# Worked problems in binder design: an 80-residue minibinder against SufU

The target is the zinc-dependent sulfurtransferase SufU from the Terrabacteria group, a protein that takes part in building iron-sulfur clusters.

Target sequence: MPTLTNQMMREIIVDHYTYPRNKREPNGSNYEKIHMHSDNCIDDIDVYVLKEDGIIKDACFTGIGCTISTASTDILCELVKGKKIKEADEILANYDAMIHEAPFDENVLDEAVVFMNTSKQAARIRCAMLGCTAIGELIKK

Starting binder sequence: NILYEMEEEFKEMVEEEFGEEDEEAYEEFMRMVEHDFDEFLELVEGDEDDDEEENVERLEKIMATIMEQFEERRRRRRRR

In silico complex, binder last:
Amino acid sequence: MPTLTNQMMREIIVDHYTYPRNKREPNGSNYEKIHMHSDNCIDDIDVYVLKEDGIIKDACFTGIGCTISTASTDILCELVKGKKIKEADEILANYDAMIHEAPFDENVLDEAVVFMNTSKQAARIRCAMLGCTAIGELIKK
Amino acid sequence: NILYEMEEEFKEMVEEEFGEEDEEAYEEFMRMVEHDFDEFLELVEGDEDDDEEENVERLEKIMATIMEQFEERRRRRRRR
């Protein structure tokens, strides 16, 4: 893999904010749902996960969010789709570790590594963790 | 700095176009504008080789997305 530049990371973040792939209504009635908001952030999103036979068949979200919360939620939805619950847990644990500046496995995170430098500011940690927390809760149900 | 000038002009436009709407909704979206611009400026801040034209284009996309979210919020309130 070529090394990601700051410019490429910004492009990926802005792309997922402006053209989210997973910002859409759930397709059916069997989704688990969680509503997320933050007192210090204007984020107000609903996150949905469809699980069948221990596999995440779909993940999506709706609502209003800032650049970091929207882009990170979109990327994490994309990463966990098609994964077994244990694989998704691994993705989320490595993302959590990255955001909190602990050791993590880059290969598990794919596009989500673009958020590695956003963790240096406490206000951005809350935005970056919104989707991760939501998906984590939903896959445990 | 041109990015700062863009922020101020966008905030003025939002206030001019939407300041008389729902004061609570307007204040929420103004906080979003400030938050998203701060996030973007922080992302570019330490990068000495940044392409100013590309950052202007990226910020324009962010601005358009904020406006879409504001309109989406207005549509949801009307359906109530």

The binder reaches the target through its helix 2, its helix 3 and the loop between them. On the target, one helix supplies N6, Q7, R10, E11, I13, V14 and Y17. Beside it lie the loop residues I42, I64, G65 and C66, then T67 and I68, and further along Q121 and R124. The site is therefore mixed: greasy patches at I13, V14, I42 and I64, positive charge at R10 and R124, and polar groups at Q7, Y17 and T67.

In the starting design, binder M32 covers I42, while H35 and D36 sit by C66. E39 and E42 face R124, D47 and D50 pair with R10, and I62 lies against V14 and Y17. Every structure and every outcome below is a model's prediction, not a measurement, and experiments could show different effects on binding.

Each problem changes the current lead, and a mutant replaces it only where the text says so.

1. What happens when the current lead takes the edits R31->L and D50->E together? R31, on helix 2, only grazes target I42; D50, in the loop, forms a salt bridge with target R10. The predicted effect is neutral, and the current lead stays. L31 still just grazes I42, and E50 keeps the negative charge but now makes only slight contact with R10. E39 gains a salt bridge with R124, which may offset the loss at R10.

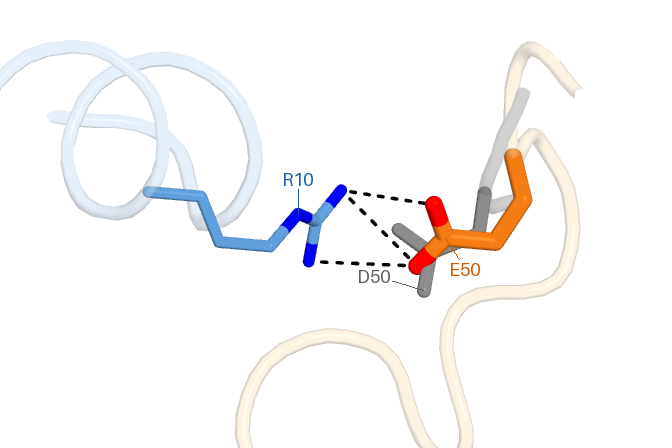
Close-up of D50->E near target R10, with the old side chain in gray, the new one in orange and the target residue in blue. Dashes in these pictures mark polar contacts in a single prediction; the discussion ignores those that don't recur across predictions.

2. Can a smaller side chain cover I42? The edit is M32->V, on helix 2, where the methionine rests against that isoleucine. This mutant is predicted to bind about as well as the current lead, a neutral effect, so M32 remains. V32 still lies against I42, and E39 picks up a hydrogen bond to the backbone of T67. Both side chains are hydrophobic, which probably explains why the swap is tolerated.

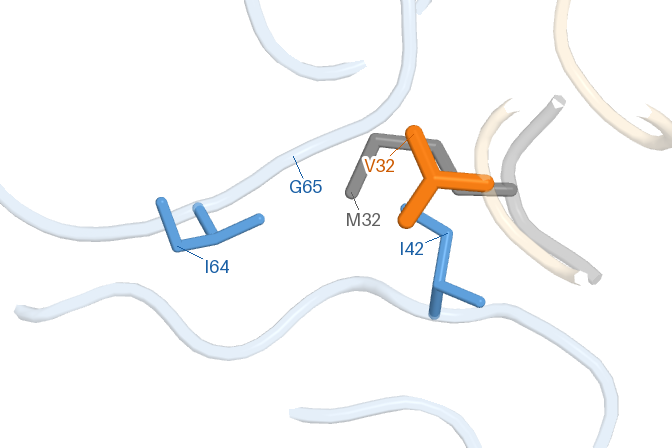
Close-up of M32->V, with target I42, I64 and G65.

3. How does helix 3 respond to two more polar or charged residues, I62->H and Q69->K? I62 sits against V14 and Y17. Q69 hydrogen-bonds to Y17 and to the backbone of G65, and also touches I64. Here the predicted effect is strongly negative, and neither edit is kept. The model no longer settles on a trustworthy docked arrangement, so no new contacts can be read. A polar histidine is likely a poor match for the greasy side of V14, but the pair does not show which edit does the harm.

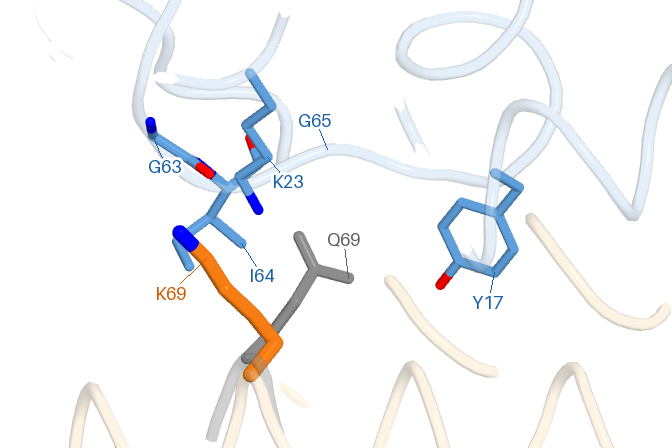
Close-up of Q69->K laid onto the earlier design's pose, with target Y17, K23, G63, I64 and G65.

4. Does a residue that makes no steady contact with the target matter? The edit is Y26->Q, on helix 2, at just such a position. The predicted effect is positive, and Q26 is carried forward. Q26 does not reach the target either; the one recorded gain is M32 settling against G65. The contacts do not really explain the improvement.

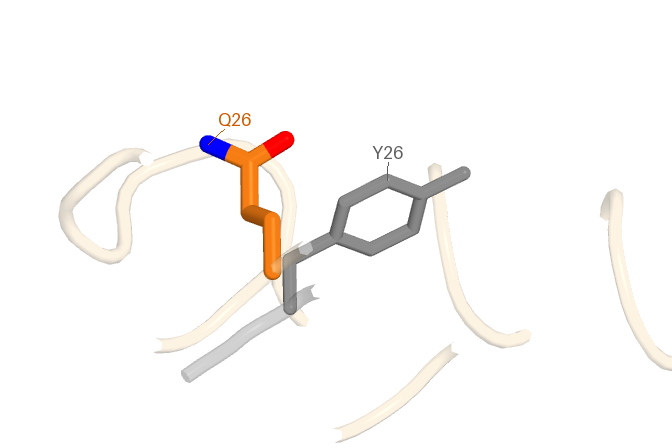
Close-up of Y26->Q, where no target residue is close enough to be drawn.

5. What if a polar residue and a charged one both give way to small hydrophobic ones, H35->V and D50->A? H35 lies against C66 and hydrogen-bonds to R124, while D50 holds its salt bridge with R10. The answer is again a positive predicted effect, and both edits join the current lead. V35 now touches I42 as well as C66, and A50 merely brushes R10. Elsewhere D36 meets Y17, F40 meets V14 and L43 meets I13. Valine plausibly suits the hydrophobic I42 better than histidine does, though the two edits are not separated.

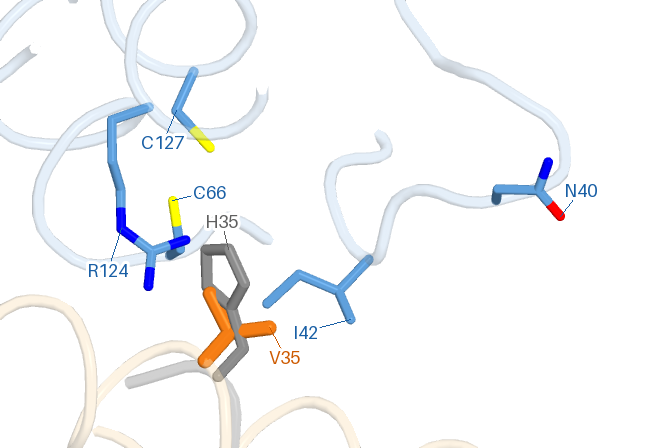
Close-up of H35->V, with target N40, I42, C66, R124 and C127.

6. Is the negative charge at position 39 needed? The mutant carries E39->Q along with R31->L. E39 touches C66, I68 and R124 and hydrogen-bonds to the backbones of T67 and I68; R31 lies on I42. The predicted effect is negative, so both original residues stay. Q39 keeps only its contact with I68, and L31 has no steady contact. D36 also loses its hydrogen bond to Y17, although a few small contacts appear nearby. Glutamine has no charge to offer R124, a likely part of the cost, but R31->L may contribute.

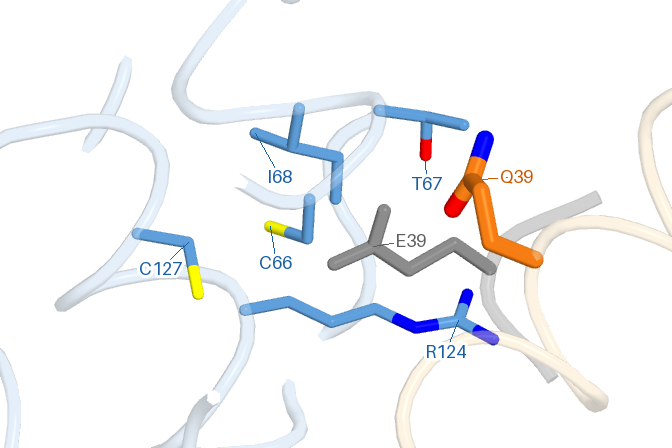
Close-up of E39->Q, with target C66, T67, I68, R124 and C127.

7. Can helix 2 give up two acids, D36->N and D38->G? D36 hydrogen-bonds to Y17, to T67 and to the backbone of T67, and rests against Y17 and C66. D38 does no more than brush R124. The mutant becomes the current lead, with a positive predicted effect. N36 keeps both hydrogen bonds to T67 and its contact with C66 but loses Y17, and G38 touches R124 as lightly as before. Asparagine is close to aspartate in size and still polar, which fits the contacts that survive. They do not explain why the design improves, and glycine usually loosens a helix.

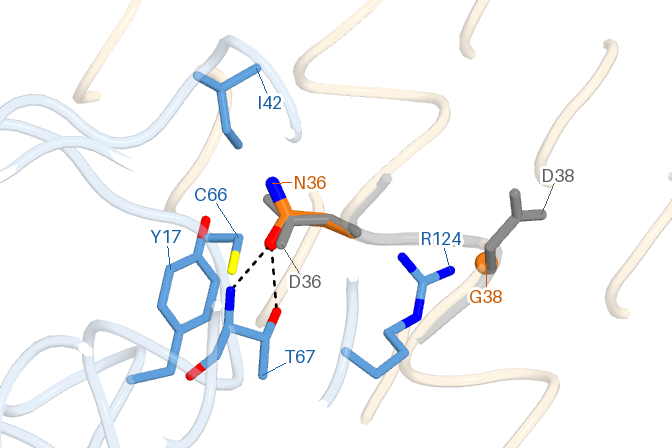
Close-up of D36->N and D38->G, with target Y17, I42, C66, T67 and R124.

8. What do edits at the fringe do? D51->N changes a loop residue that lightly touches Q7, and R76->F changes a helix 3 residue with no steady contact. The predicted effect is neutral, and the current lead is unchanged. N51 touches Q7 as lightly as before, F76 finds no partner, and D47 gains a hydrogen bond to N6. Positions that contribute so little contact probably have little to lose.

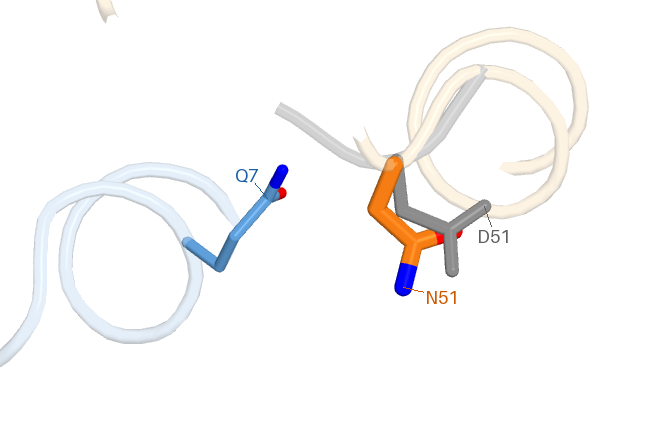
Close-up of D51->N beside target Q7.

9. Is a longer acid as good as a shorter one opposite R10? D47->E tests this in the loop, where D47 forms a salt bridge with R10, and it comes with R31->V, at a residue that lightly touches N40, C41 and I42. The predicted effect is negative, and by a large margin; both edits are dropped. No reliable docked arrangement emerges, so the new contacts are unknown. Glutamate keeps the charge, so lost charge at 47 cannot be the reason; its extra length may fit badly, or the trouble may lie with V31.

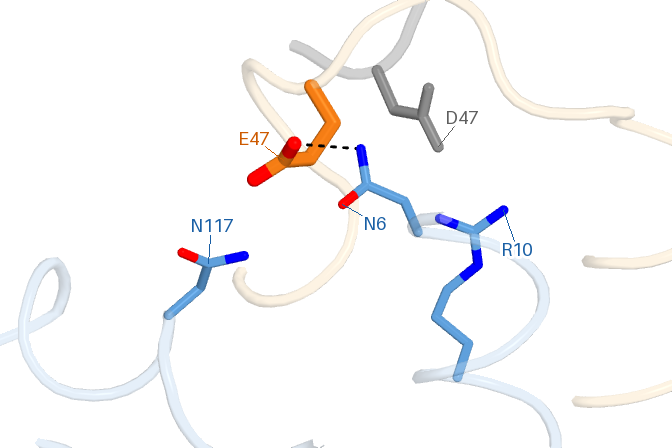
Close-up of D47->E, with target N6, R10 and N117.

10. How much does hydrophobic bulk count near V14? F40->L and I62->V both trim it. F40 rests on V14, and I62 on V14 and Y17. For this mutant the predicted effect is strongly negative, and the larger residues are retained. Unlike some failures, this one keeps a readable interface: L40 still meets V14, while V62 meets Y17 but no longer V14. The smaller side chains likely fill the space less well, though the shares of the two edits are unknown.

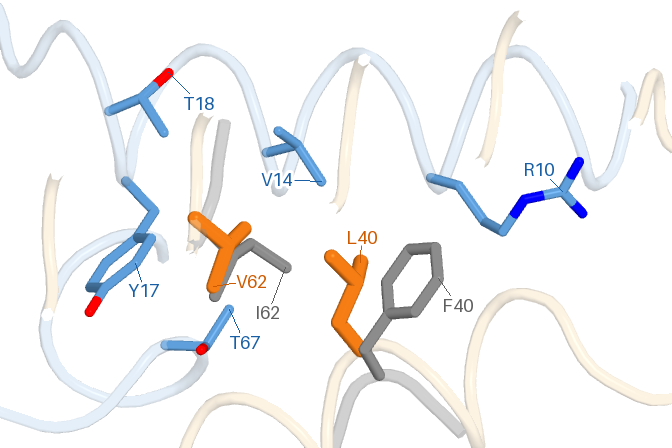
Close-up of F40->L and I62->V, with target R10, V14, Y17, T18 and T67.

11. Could an aromatic ring do more than N36? The edits are N36->Y and T65->S. N36 hydrogen-bonds to T67 and to its backbone and sits against C66; T65, on helix 3, touches Y17 and T18. The predicted effect is negative and large, and the current lead holds. The model gives no dependable placement for this mutant. Tyrosine is much bulkier than asparagine and may not fit beside C66 and T67, whereas T65->S is a milder change that cannot be ruled out.

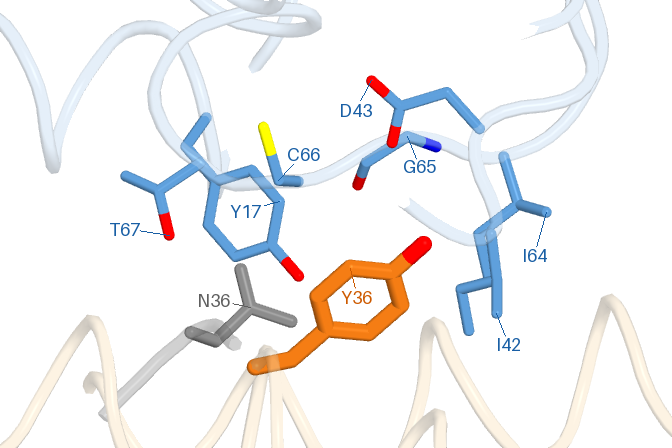
Close-up of N36->Y, with target Y17, I42, D43, I64, G65, C66 and T67.

12. What follows from L43->M with R73->L? L43 makes a hydrogen bond through its own backbone to R10 and lies against R10, I13 and T118. R73, on helix 3, rests on I64. Once more the predicted effect is strongly negative, and neither edit is adopted. The docked arrangement is lost, leaving nothing to compare. Leucine and methionine are both hydrophobic and similar in size, so suspicion falls more on losing the charge at 73, but this mutant alone cannot settle it.

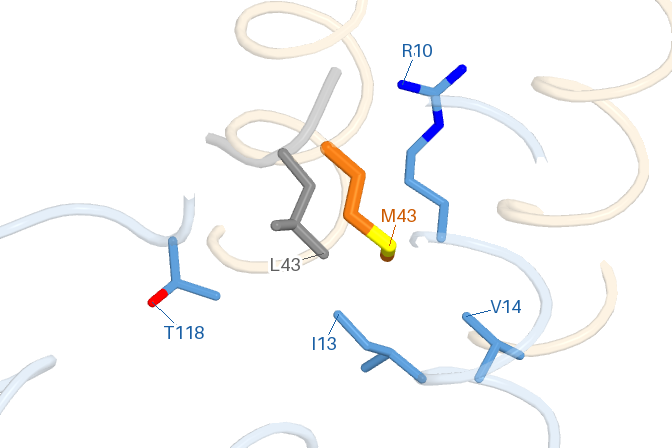
Close-up of L43->M laid onto the earlier design's pose, with target R10, I13, V14 and T118.

13. Does E39->Q fare differently with another partner? Here it comes with E54->V, on helix 3. E39 still touches C66, I68 and R124 and bonds to the backbones of T67 and I68, while E54 only skims Q7. The predicted effect is negative, this time by a wide margin, and both glutamates stay. No clear docked arrangement remains. As in problem 6, glutamine removes the charge facing R124, which is consistent with both results, but E54->V could account for some of the damage.

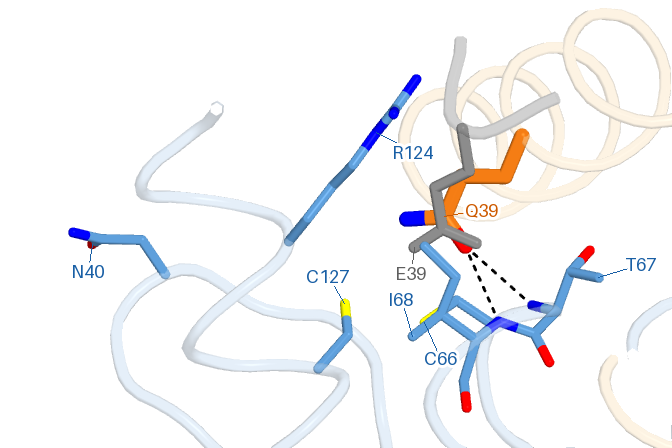
Close-up of E39->Q, with target N40, C66, T67, I68, R124 and C127.

14. What if L43->M is paired instead with R58->L? R58, on helix 3, has mixed relations: a salt bridge with E11 and a hydrogen bond to the backbone of Q7, but also a positive charge close to that of R10. The predicted effect is positive, and M43 and L58 enter the current lead. M43 keeps its backbone hydrogen bond and its contacts with R10 and I13, losing T118. L58 still covers R10, E11 and V14. N36 now bonds to Y17, and the backbone of D51 bonds to Q7. Relief from the clash of charge with R10 is a plausible reason, though the edits arrive together.

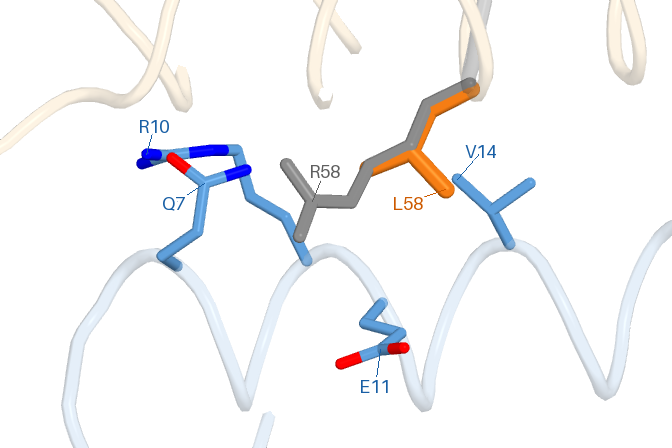
Close-up of R58->L, with target Q7, R10, E11 and V14.

15. Can the acid facing R124 be shortened? E42->D tests that, beside a second try of R73->L. E42 forms a salt bridge with R124; R73 hydrogen-bonds to the backbone of I42 and rests on I64. The predicted effect is strongly negative, and the current lead is kept. The model again finds no convincing arrangement. Leucine cannot make the side-chain hydrogen bond that R73 makes, a likely loss, while the shorter D42 may reach R124 less well.

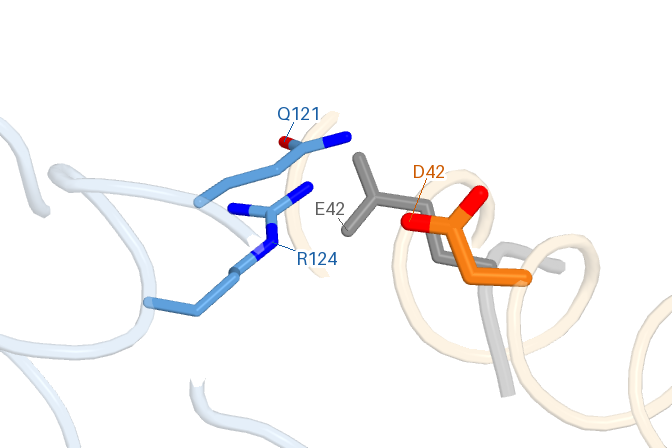
Close-up of E42->D laid onto the earlier design's pose, with target Q121 and R124.

16. Is the charge of D47 itself essential? D47->N removes it, and E54->D shortens a helix 3 acid. D47 pairs with R10; E54 touches Q7 but sits near the like-charged E11. The predicted effect is neutral, so the current lead stands. N47 trades the salt bridge for a hydrogen bond and contact with N6. D54 loses Q7 and remains near E11, and D51 loses its side contact with Q7. The new polar partner at N6 may make up for the lost charge pair.

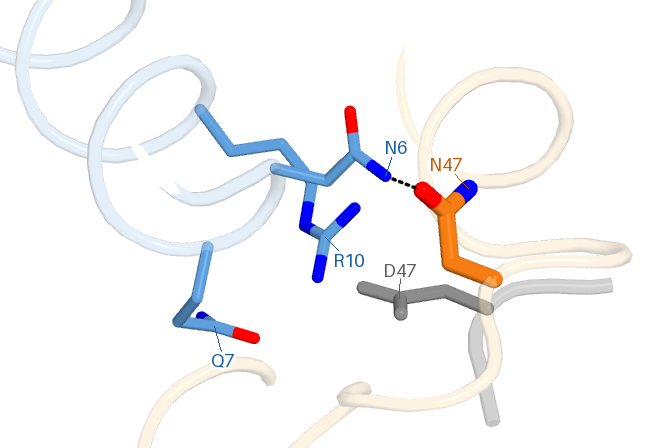
Close-up of D47->N, with target N6, Q7 and R10.

The best design overall is the mutant from problem 14. It differs from the start by Y26->Q, H35->V, D36->N, D38->G, L43->M, D50->A and R58->L. Against the starting design, its predicted effect is positive and large, and its modelled interface is a confident one.

Final binder sequence: NILYEMEEEFKEMVEEEFGEEDEEAQEEFMRMVEVNFGEFLEMVEGDEDADEEENVELLEKIMATIMEQFEERRRRRRRR

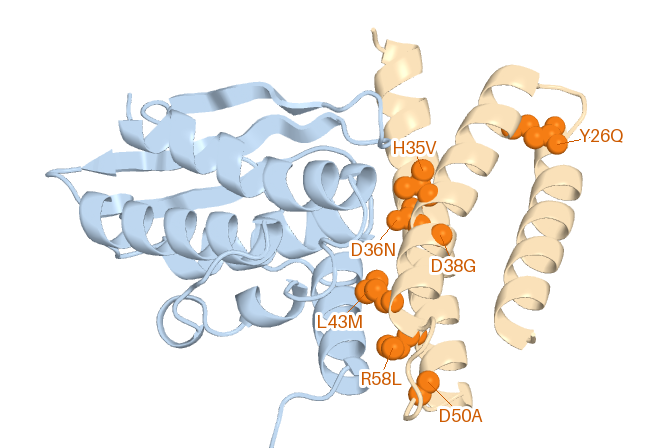
The whole final complex, with the target in pale blue, the binder in pale orange and the side chains that differ from the start as orange spheres.

What does this target want from a binder? The predictions favor hydrophobic side chains over its greasy patches: M32 or V32 and V35 by I42, and F40, I62 and L58 around V14. Trimming F40 and I62 together is costly, and so is the pair that puts histidine at 62 and lysine at 69. Position 43 accepts leucine or methionine.

Facing R124, the predictions favor glutamate at 39, since both mutants with glutamine there do worse, though each carries a second edit. E42 also pairs with R124, and its shortening was tried only alongside R73->L. R73 itself looks worth keeping: both mutants that lose it fare far worse, and L43->M, its partner in one of them, is accepted elsewhere.

Around R10, more acid is not always better. The salt bridge from position 50 can be given up, and asparagine at 47 is tolerated alongside E54->D, while glutamate at 47 appears only in a poor pair. A positive charge at 58 seems best avoided. Beside C66 and T67, a compact polar residue such as N36 is favored, and a bulky tyrosine is a risk. Finally, Y26->Q is a reminder that a residue away from the interface can matter for reasons the contacts do not reveal.